# Edits to a minibinder against RraB

The target is the ribonuclease E inhibitor RraB from Pseudomonadota.

Target sequence: MFANMKAHTAWDLNGDLLWGYYFTAASKPELEEASKALVARGYRLVEVRPLEKASAGVPDLWQLHVERVEHHTPESLLARNEELYALAAKLRLNSYDGMDVGPAK

Starting binder sequence: QKKKKIIKYLLFFKKQLKKILSDDDDDESDEERYLRIRRKMRSLMRKVRKESKNKEEVEEASFLLFLALLGLIKDDPNEEPRYTVPVN

Predicted complex (target, then binder):
Amino acid sequence: MFANMKAHTAWDLNGDLLWGYYFTAASKPELEEASKALVARGYRLVEVRPLEKASAGVPDLWQLHVERVEHHTPESLLARNEELYALAAKLRLNSYDGMDVGPAK
Amino acid sequence: QKKKKIIKYLLFFKKQLKKILSDDDDDESDEERYLRIRRKMRSLMRKVRKESKNKEEVEEASFLLFLALLGLIKDDPNEEPRYTVPVN
């Protein structure tokens, strides 16, 4: 990830980037509860929305999208992923579903 | 085998990204467009994760999606690249 960003972008990897973090759950109220916990920790709420059904056999899922303008190293991102994975487990969410990253506006 | 899968991912992602980037929604603000693109890219990676055999394949596909996006928005000041990374 970081090697790919360094090799293929002019992004300042030593500065702040816009990091998005994503969670899923079976219900909207579960994600609204999680959003409150994340906002209290300094994340900005972007949205809670339903996901498209992949097929009739797949349960309906909801997605929480939060974001934060911040600096990460490979080590701090690993630690953050562990924190978010543990938070999702503590709150009994379906998953911590990953991230995205790009320039801050 | 590996080269063939890489080419398949790149062709698939380029086709999907061309549709996403050319979507005819003129009433959309720049921020709304950016969010819609982030949603679509995450949806693509969710499909890849569902169909993939292992974590390494998903990580490689995530990078190929990023490369495909960079290639399509090259020299477009109105487009902002995102690196989309699924977990699990």

All structures and changes in binding described here are computational predictions, and none has been confirmed by measurement.

## The binder's strand and second helix

The model indicates that Y83M weakens the interface relative to the starting design, which serves as the reference until a variant improves on it. In the binder's strand, methionine keeps tyrosine's packing against target M1, N4 and M5 and its backbone hydrogen bond to target V101. It loses the hydrogen bond to N4, which may contribute to the decline.

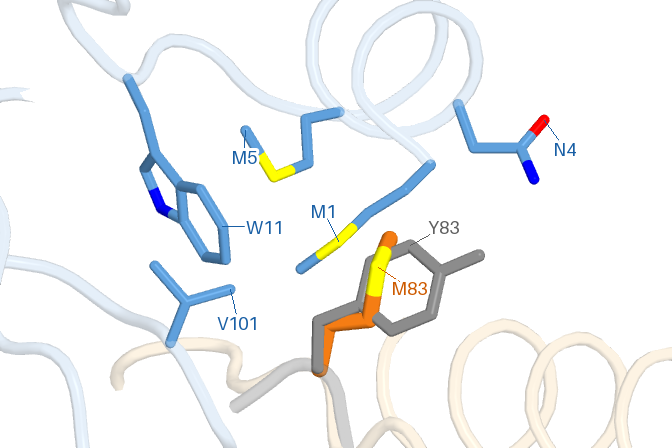
Binder Y83M near target M1, N4, M5, W11 and V101, with the old side chain gray, the new one orange and target residues blue. These views use one predicted model apiece and draw its polar contacts as dashes; the text counts only contacts that most of the models share.

Under E31Y, predicted affinity holds steady. The glutamate, in the binder's second helix, has no stable target contact, and tyrosine only grazes target R44, V46 and E67, apparently too lightly to help. The edit is not kept.

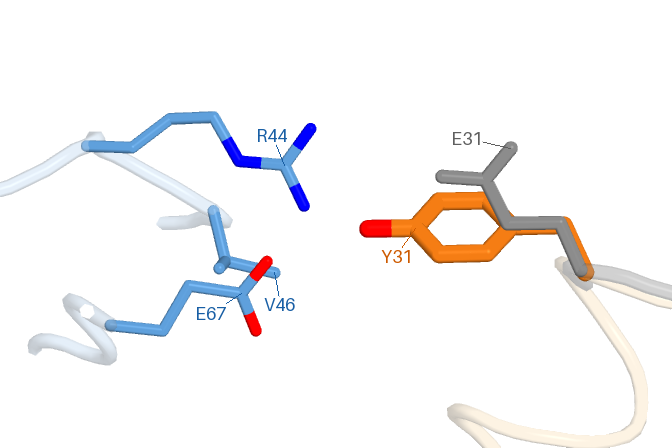
Binder E31Y near target R44, V46 and E67.

The combination F12W+G71I+V87F boosts predicted affinity and becomes the reference. Binder positions 12 and 71, in the first and third helices, have no stable target contact before or after. In the strand, V87 packs against target Y96, D97 and G98 and forms a backbone hydrogen bond with D97, whereas F87 only brushes these residues and target Y85. The contacts do not explain the gain, and no single edit can be credited.

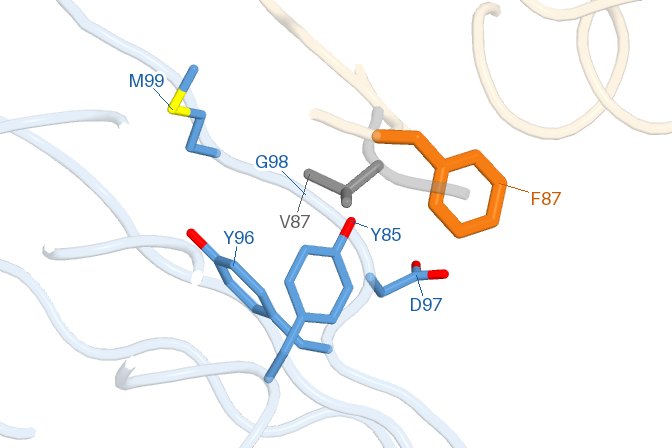
Binder V87F near target Y85, Y96, D97, G98 and M99.

Grafting N88T onto the reference leaves its modelled grip unchanged. The binder's terminal asparagine makes only glancing contact with target Y85, and threonine makes no lasting contact, so little seems to depend on this side chain. N88 stays.

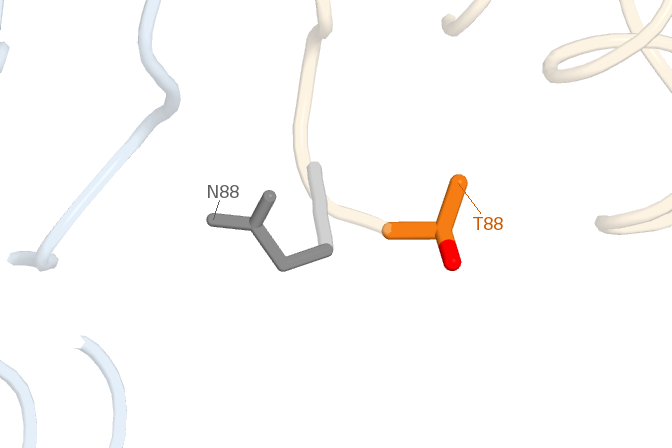
Binder N88T, with the old binder laid onto the new pose and no target residue close enough to draw.

The binder bearing R46Q is predicted to bind about as well as the reference. Glutamine in the second helix gives up arginine's salt bridge to target D97 and sits loosely beside target L51, Q63 and D97. Binder R42 and R49 also pair with D97, which may make this bridge dispensable. The edit is not adopted.

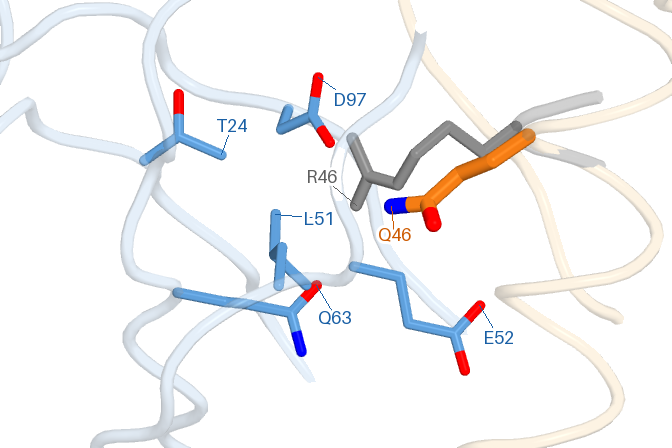
Binder R46Q near target T24, L51, E52, Q63 and D97.

## The loop, strand and helical contacts

The model suggests that R82Y leaves the interface about as strong as before. In the loop preceding the binder's strand, R82 forms a salt bridge with target D100, hydrogen-bonds to the backbone of target L18 and D100, and packs against both and V101. Tyrosine replaces this network with packing on target V101 and G102, at no evident cost or benefit. R82 is retained.

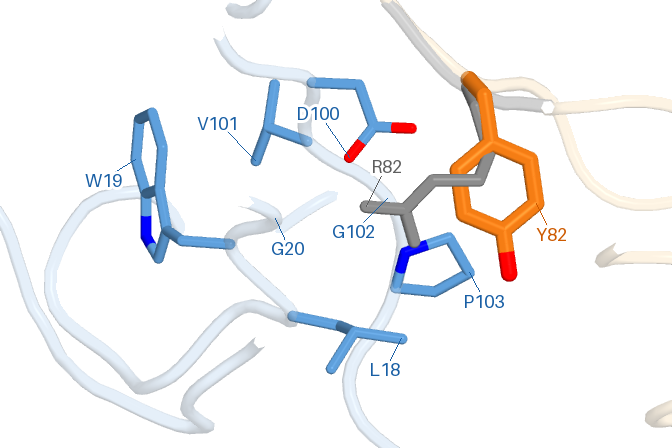
Binder R82Y near target L18, W19, G20 and D100 to P103.

Under R46E+Y83W+T84F, predicted affinity goes down, and the set is discarded. Binder E46 puts a negative charge beside target D97 in place of a salt bridge. Binder W83 keeps its packing but loses the hydrogen bond to target N4, while F84 packs on target D100, which threonine only skims. Charge repulsion and the lost bond are both plausible causes, but this variant cannot separate them.

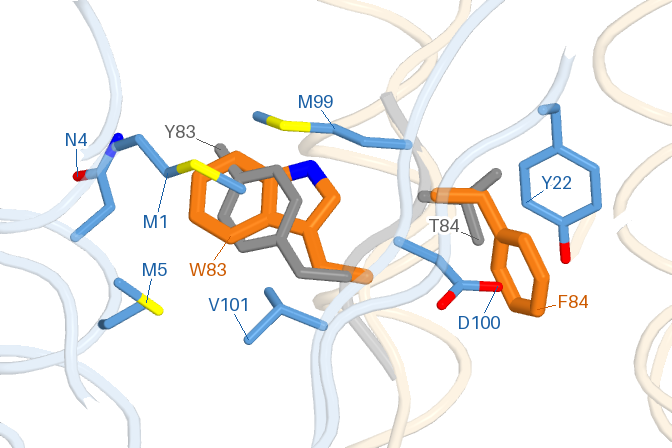
Binder Y83W and T84F near target M1, N4, M5, Y22, M99, D100 and V101.

The F66Y edit compromises predicted affinity and is dropped. Both rings pack from the binder's third helix against target T9 and W11, but the added hydroxyl finds no hydrogen-bond partner on the target. Binder L67 also loses its packing on target H8, and binder R82 its bond to the target D100 backbone. A purely nonpolar ring may fit this patch better.

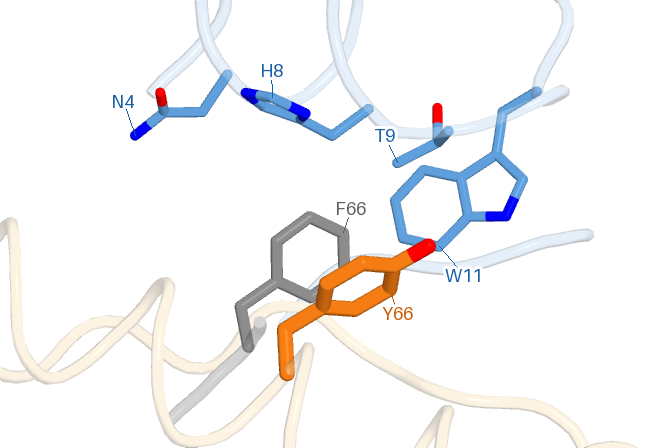
Binder F66Y near target N4, H8, T9 and W11.

Adding R39F to the reference makes little difference to its computed grip. In the second helix, arginine forms a salt bridge with target E47 but also lies against the like-charged target R49. Phenylalanine removes both the attraction and the repulsion and packs on target R49, L51 and E52. These changes may cancel, and the reference stands.

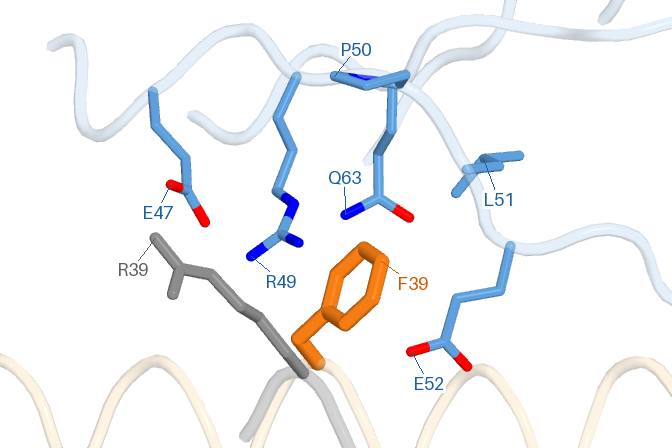
Binder R39F near target E47, R49, P50, L51, E52 and Q63.

The binder bearing R49E is expected to bind worse than the reference. Binder R49, further along the same helix, forms a salt bridge with target D97 and a hydrogen bond to its backbone. Glutamate loses both and brings like charges together, a likely reason for the decline. Arginine is kept.

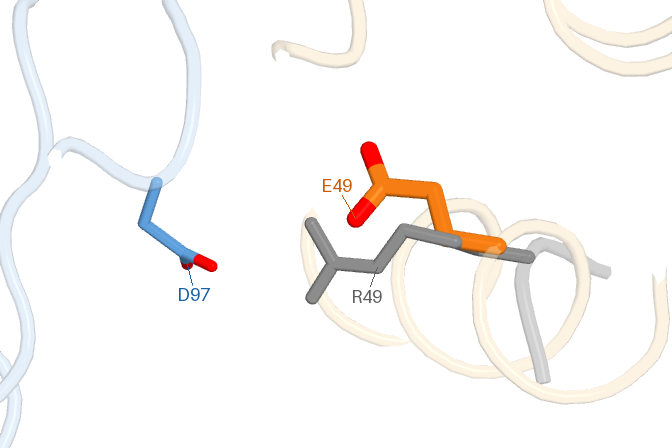
Binder R49E near target D97.

## The loop-to-strand junction and its surroundings

According to the model, Y83F weakens the interface. Phenylalanine keeps the packing on target M1 and N4 and the backbone bond to target V101, but loses the hydrogen bond to N4 and the packing on target M5. Since only the hydroxyl is removed, that group appears to matter, perhaps partly by positioning the ring. Y83 stays.

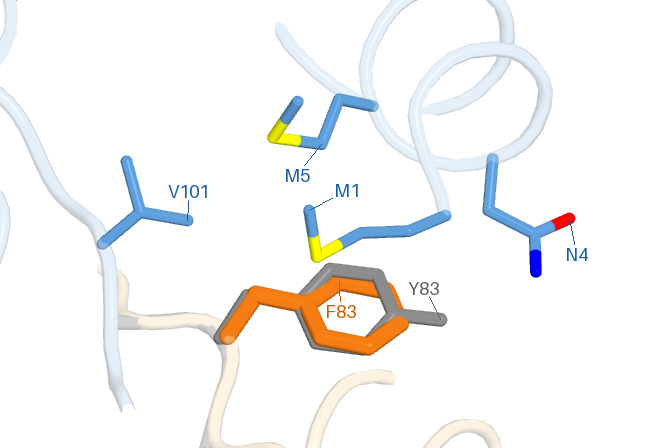
Binder Y83F near target M1, N4, M5 and V101.

With R38L+E80Q+R82Y, predicted affinity holds steady. Binder L38 merely packs on target D100, whereas arginine forms salt bridges with target E67 and D100 and a hydrogen bond to target H65. In the binder's loop, Q80 rests more firmly on target P103 than glutamate does, and Y82 trades arginine's network for packing on target G102 and P103. New contacts from binder Y34 to target L18 and E67, and from binder E31 to target R44, may offset the losses. The set is not carried forward.

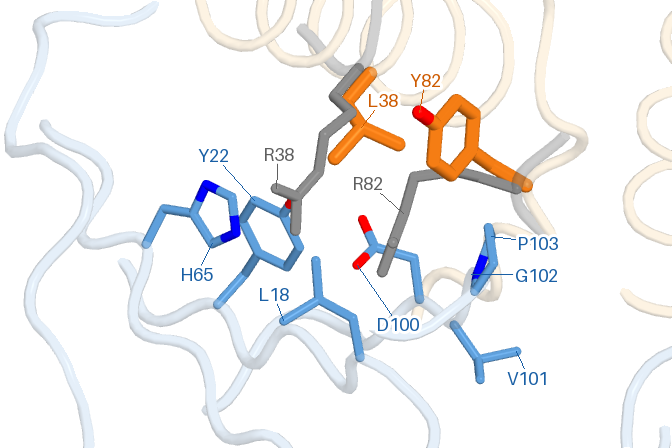
Binder R82Y and R38L near target L18, Y22, H65 and D100 to P103.

The R82K edit lowers predicted affinity and is set aside. Lysine preserves the charge but not the salt bridge to target D100 or the hydrogen bonds to the target backbone, and it only grazes target W11 and V101. Tyrosine loses those bonds without penalty, so their loss alone does not explain the result.

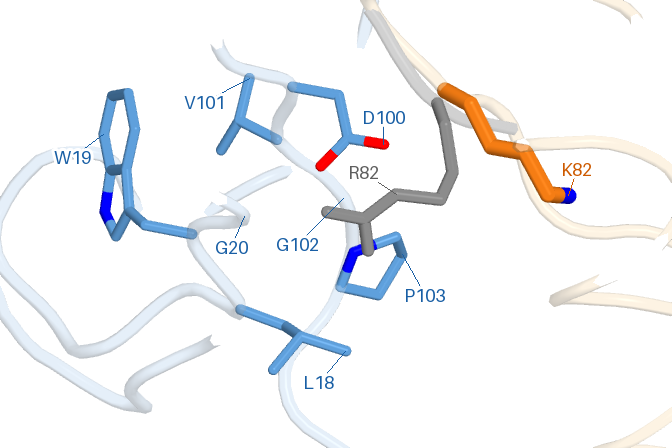
Binder R82K near target L18, W19, G20 and D100 to P103.

Grafting Y83R onto the reference loosens its modelled grip. Arginine holds no stable target contact, giving up tyrosine's interactions with target M1, N4 and M5 and even the backbone bond to V101. A flexible, charged side chain seems ill suited to this methionine-flanked site, and the edit is rejected.

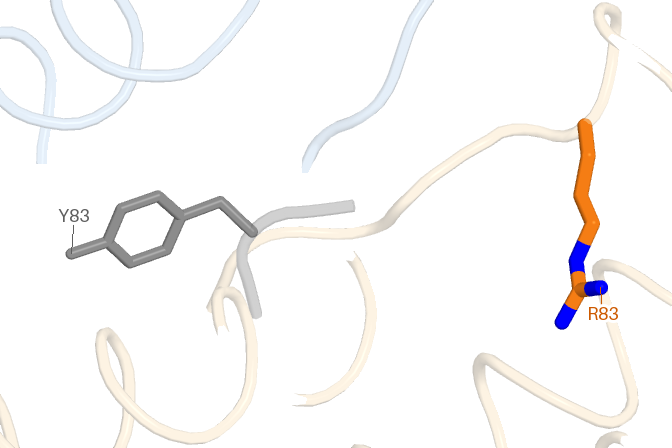
Binder Y83R, with the old binder laid onto the new pose and no target residue close enough to draw.

The binder bearing Y83Q is predicted to bind far worse than the reference, which again stands. The backbone bond to target V101 survives, but the packing on target M1, N4 and M5 and the hydrogen bond to N4 disappear. Polarity without the ring appears insufficient, although the contacts do not explain why glutamine fares worse than arginine.

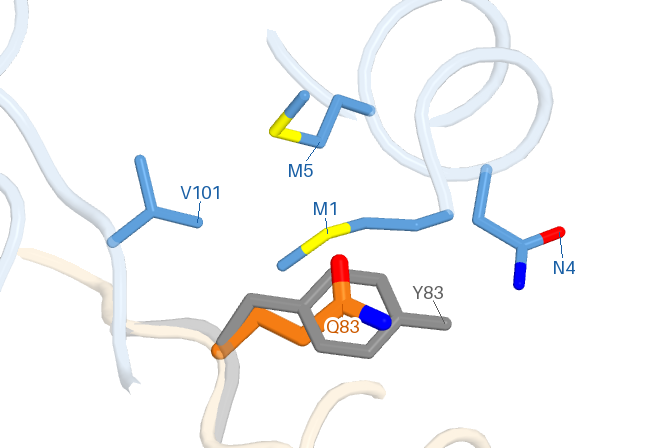
Binder Y83Q near target M1, N4, M5 and V101.

## The loop and strand along the target's C-terminal segment

The model indicates that E80N strengthens the interface, and this variant becomes the reference. The loop glutamate only skims target P103 and K105, whereas the shorter, neutral asparagine hydrogen-bonds to the P103 backbone. Its amide can donate to a backbone carbonyl, as a carboxylate cannot, which may account for the gain.

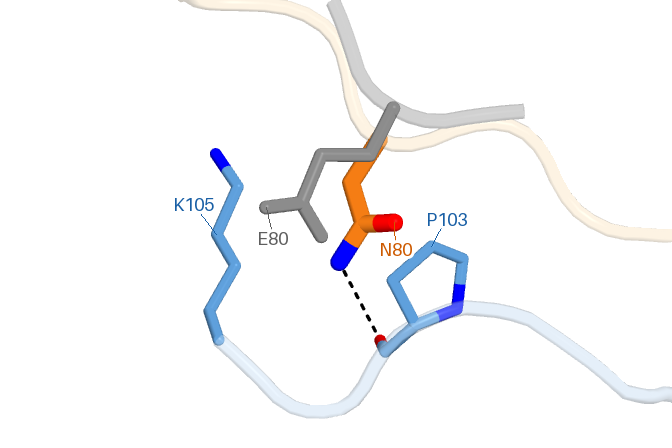
Binder E80N near target P103 and K105.

Under R82S, predicted affinity holds steady, and the edit is not kept. Serine gives up arginine's network and only brushes target D100 and V101. Binder R38 also loses its bonds to target H65 and D100, and binder N80 swaps its hydrogen bond for packing on target P103, where binder P81 joins it. The contacts do not explain why serine is tolerated and lysine is not.

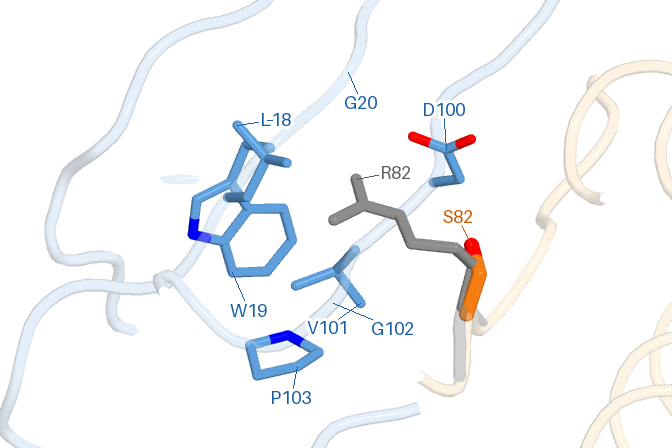
Binder R82S near target L18, W19, G20 and D100 to P103.

The P86I edit boosts predicted affinity and is carried into the reference. Both residues make only slight contact with target D97 and G98. Binder R42 regains a hydrogen bond to the target M99 backbone, but that also happens with R39F, without benefit. Isoleucine suits a β-strand better than proline, so the gain may come from steadying the binder's strand.

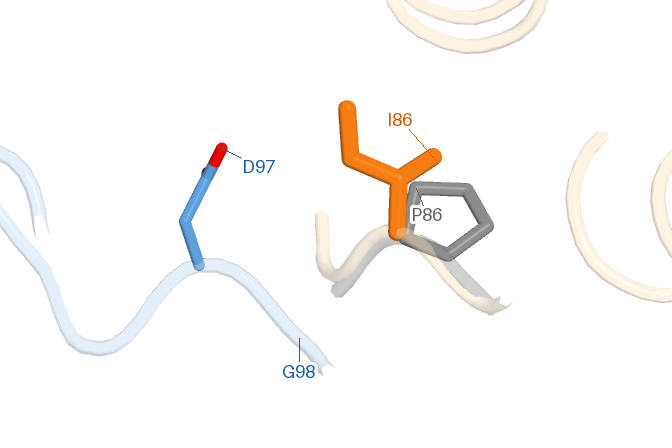
Binder P86I near target D97 and G98.

Grafting P81M+R82L+V85Q onto the reference greatly loosens its modelled grip, and the set is discarded. None of the new residues holds a stable target contact. Binder position 81 loses its packing on target W11, position 82 its network around target L18 and D100, and position 85 its packing on target M1 and M99 and its backbone bond to M99. The loop and strand appear to be disturbed together, and no single edit can be blamed.

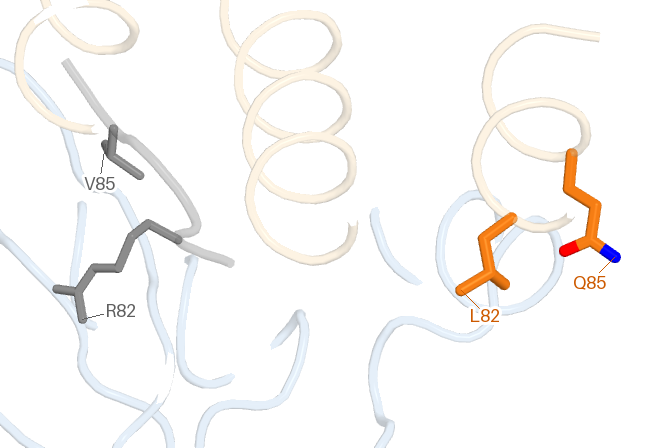
Binder R82L and V85Q, with the old binder laid onto the new pose and no target residue close enough to draw.

## The complete interface

The best design carries F12W+G71I+E80N+P86I+V87F. It is predicted to bind far better than the starting design, and its interface is modelled with confidence.

Final binder sequence: QKKKKIIKYLLWFKKQLKKILSDDDDDESDEERYLRIRRKMRSLMRKVRKESKNKEEVEEASFLLFLALLILIKDDPNENPRYTVIFN

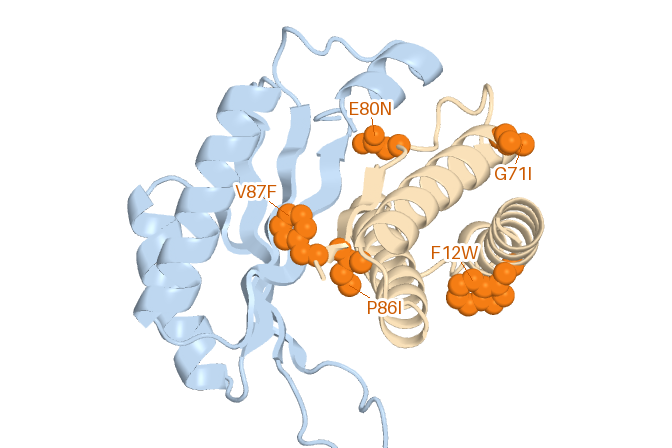
The final complex, with the target pale blue, the binder pale orange and side chains that differ from the start as orange spheres.

The predictions favor a binder strand that pairs through its backbone with target V101, M99 and D97, from binder positions 83, 85 and 87. Position 83 calls for tyrosine, which combines packing on target M1, N4 and M5 with a hydrogen bond to N4; every replacement tried fares worse. Binder V85 and F87 supply nonpolar packing, with F87 settling against target Y85 and Y96 to M99 in the final model, though neither position is tested alone. Isoleucine is preferred to proline at binder position 86, and asparagine to glutamate at 80.

On the helices, the predictions favor a positive charge at binder position 49, facing target D97, and phenylalanine at 66, against target T9 and W11. Binder F63, L67 and L70 cover target H8, and binder R38 and R42 engage the target's acidic residues. Binder positions 39, 46 and 82 tolerate the neutral replacements tried singly, without gain. The changes to avoid are an acidic side chain facing target D97, a hydroxyl on the ring at binder position 66, lysine at 82, the joint replacement of binder P81, R82 and V85 tried here and, above all, the loss of Y83.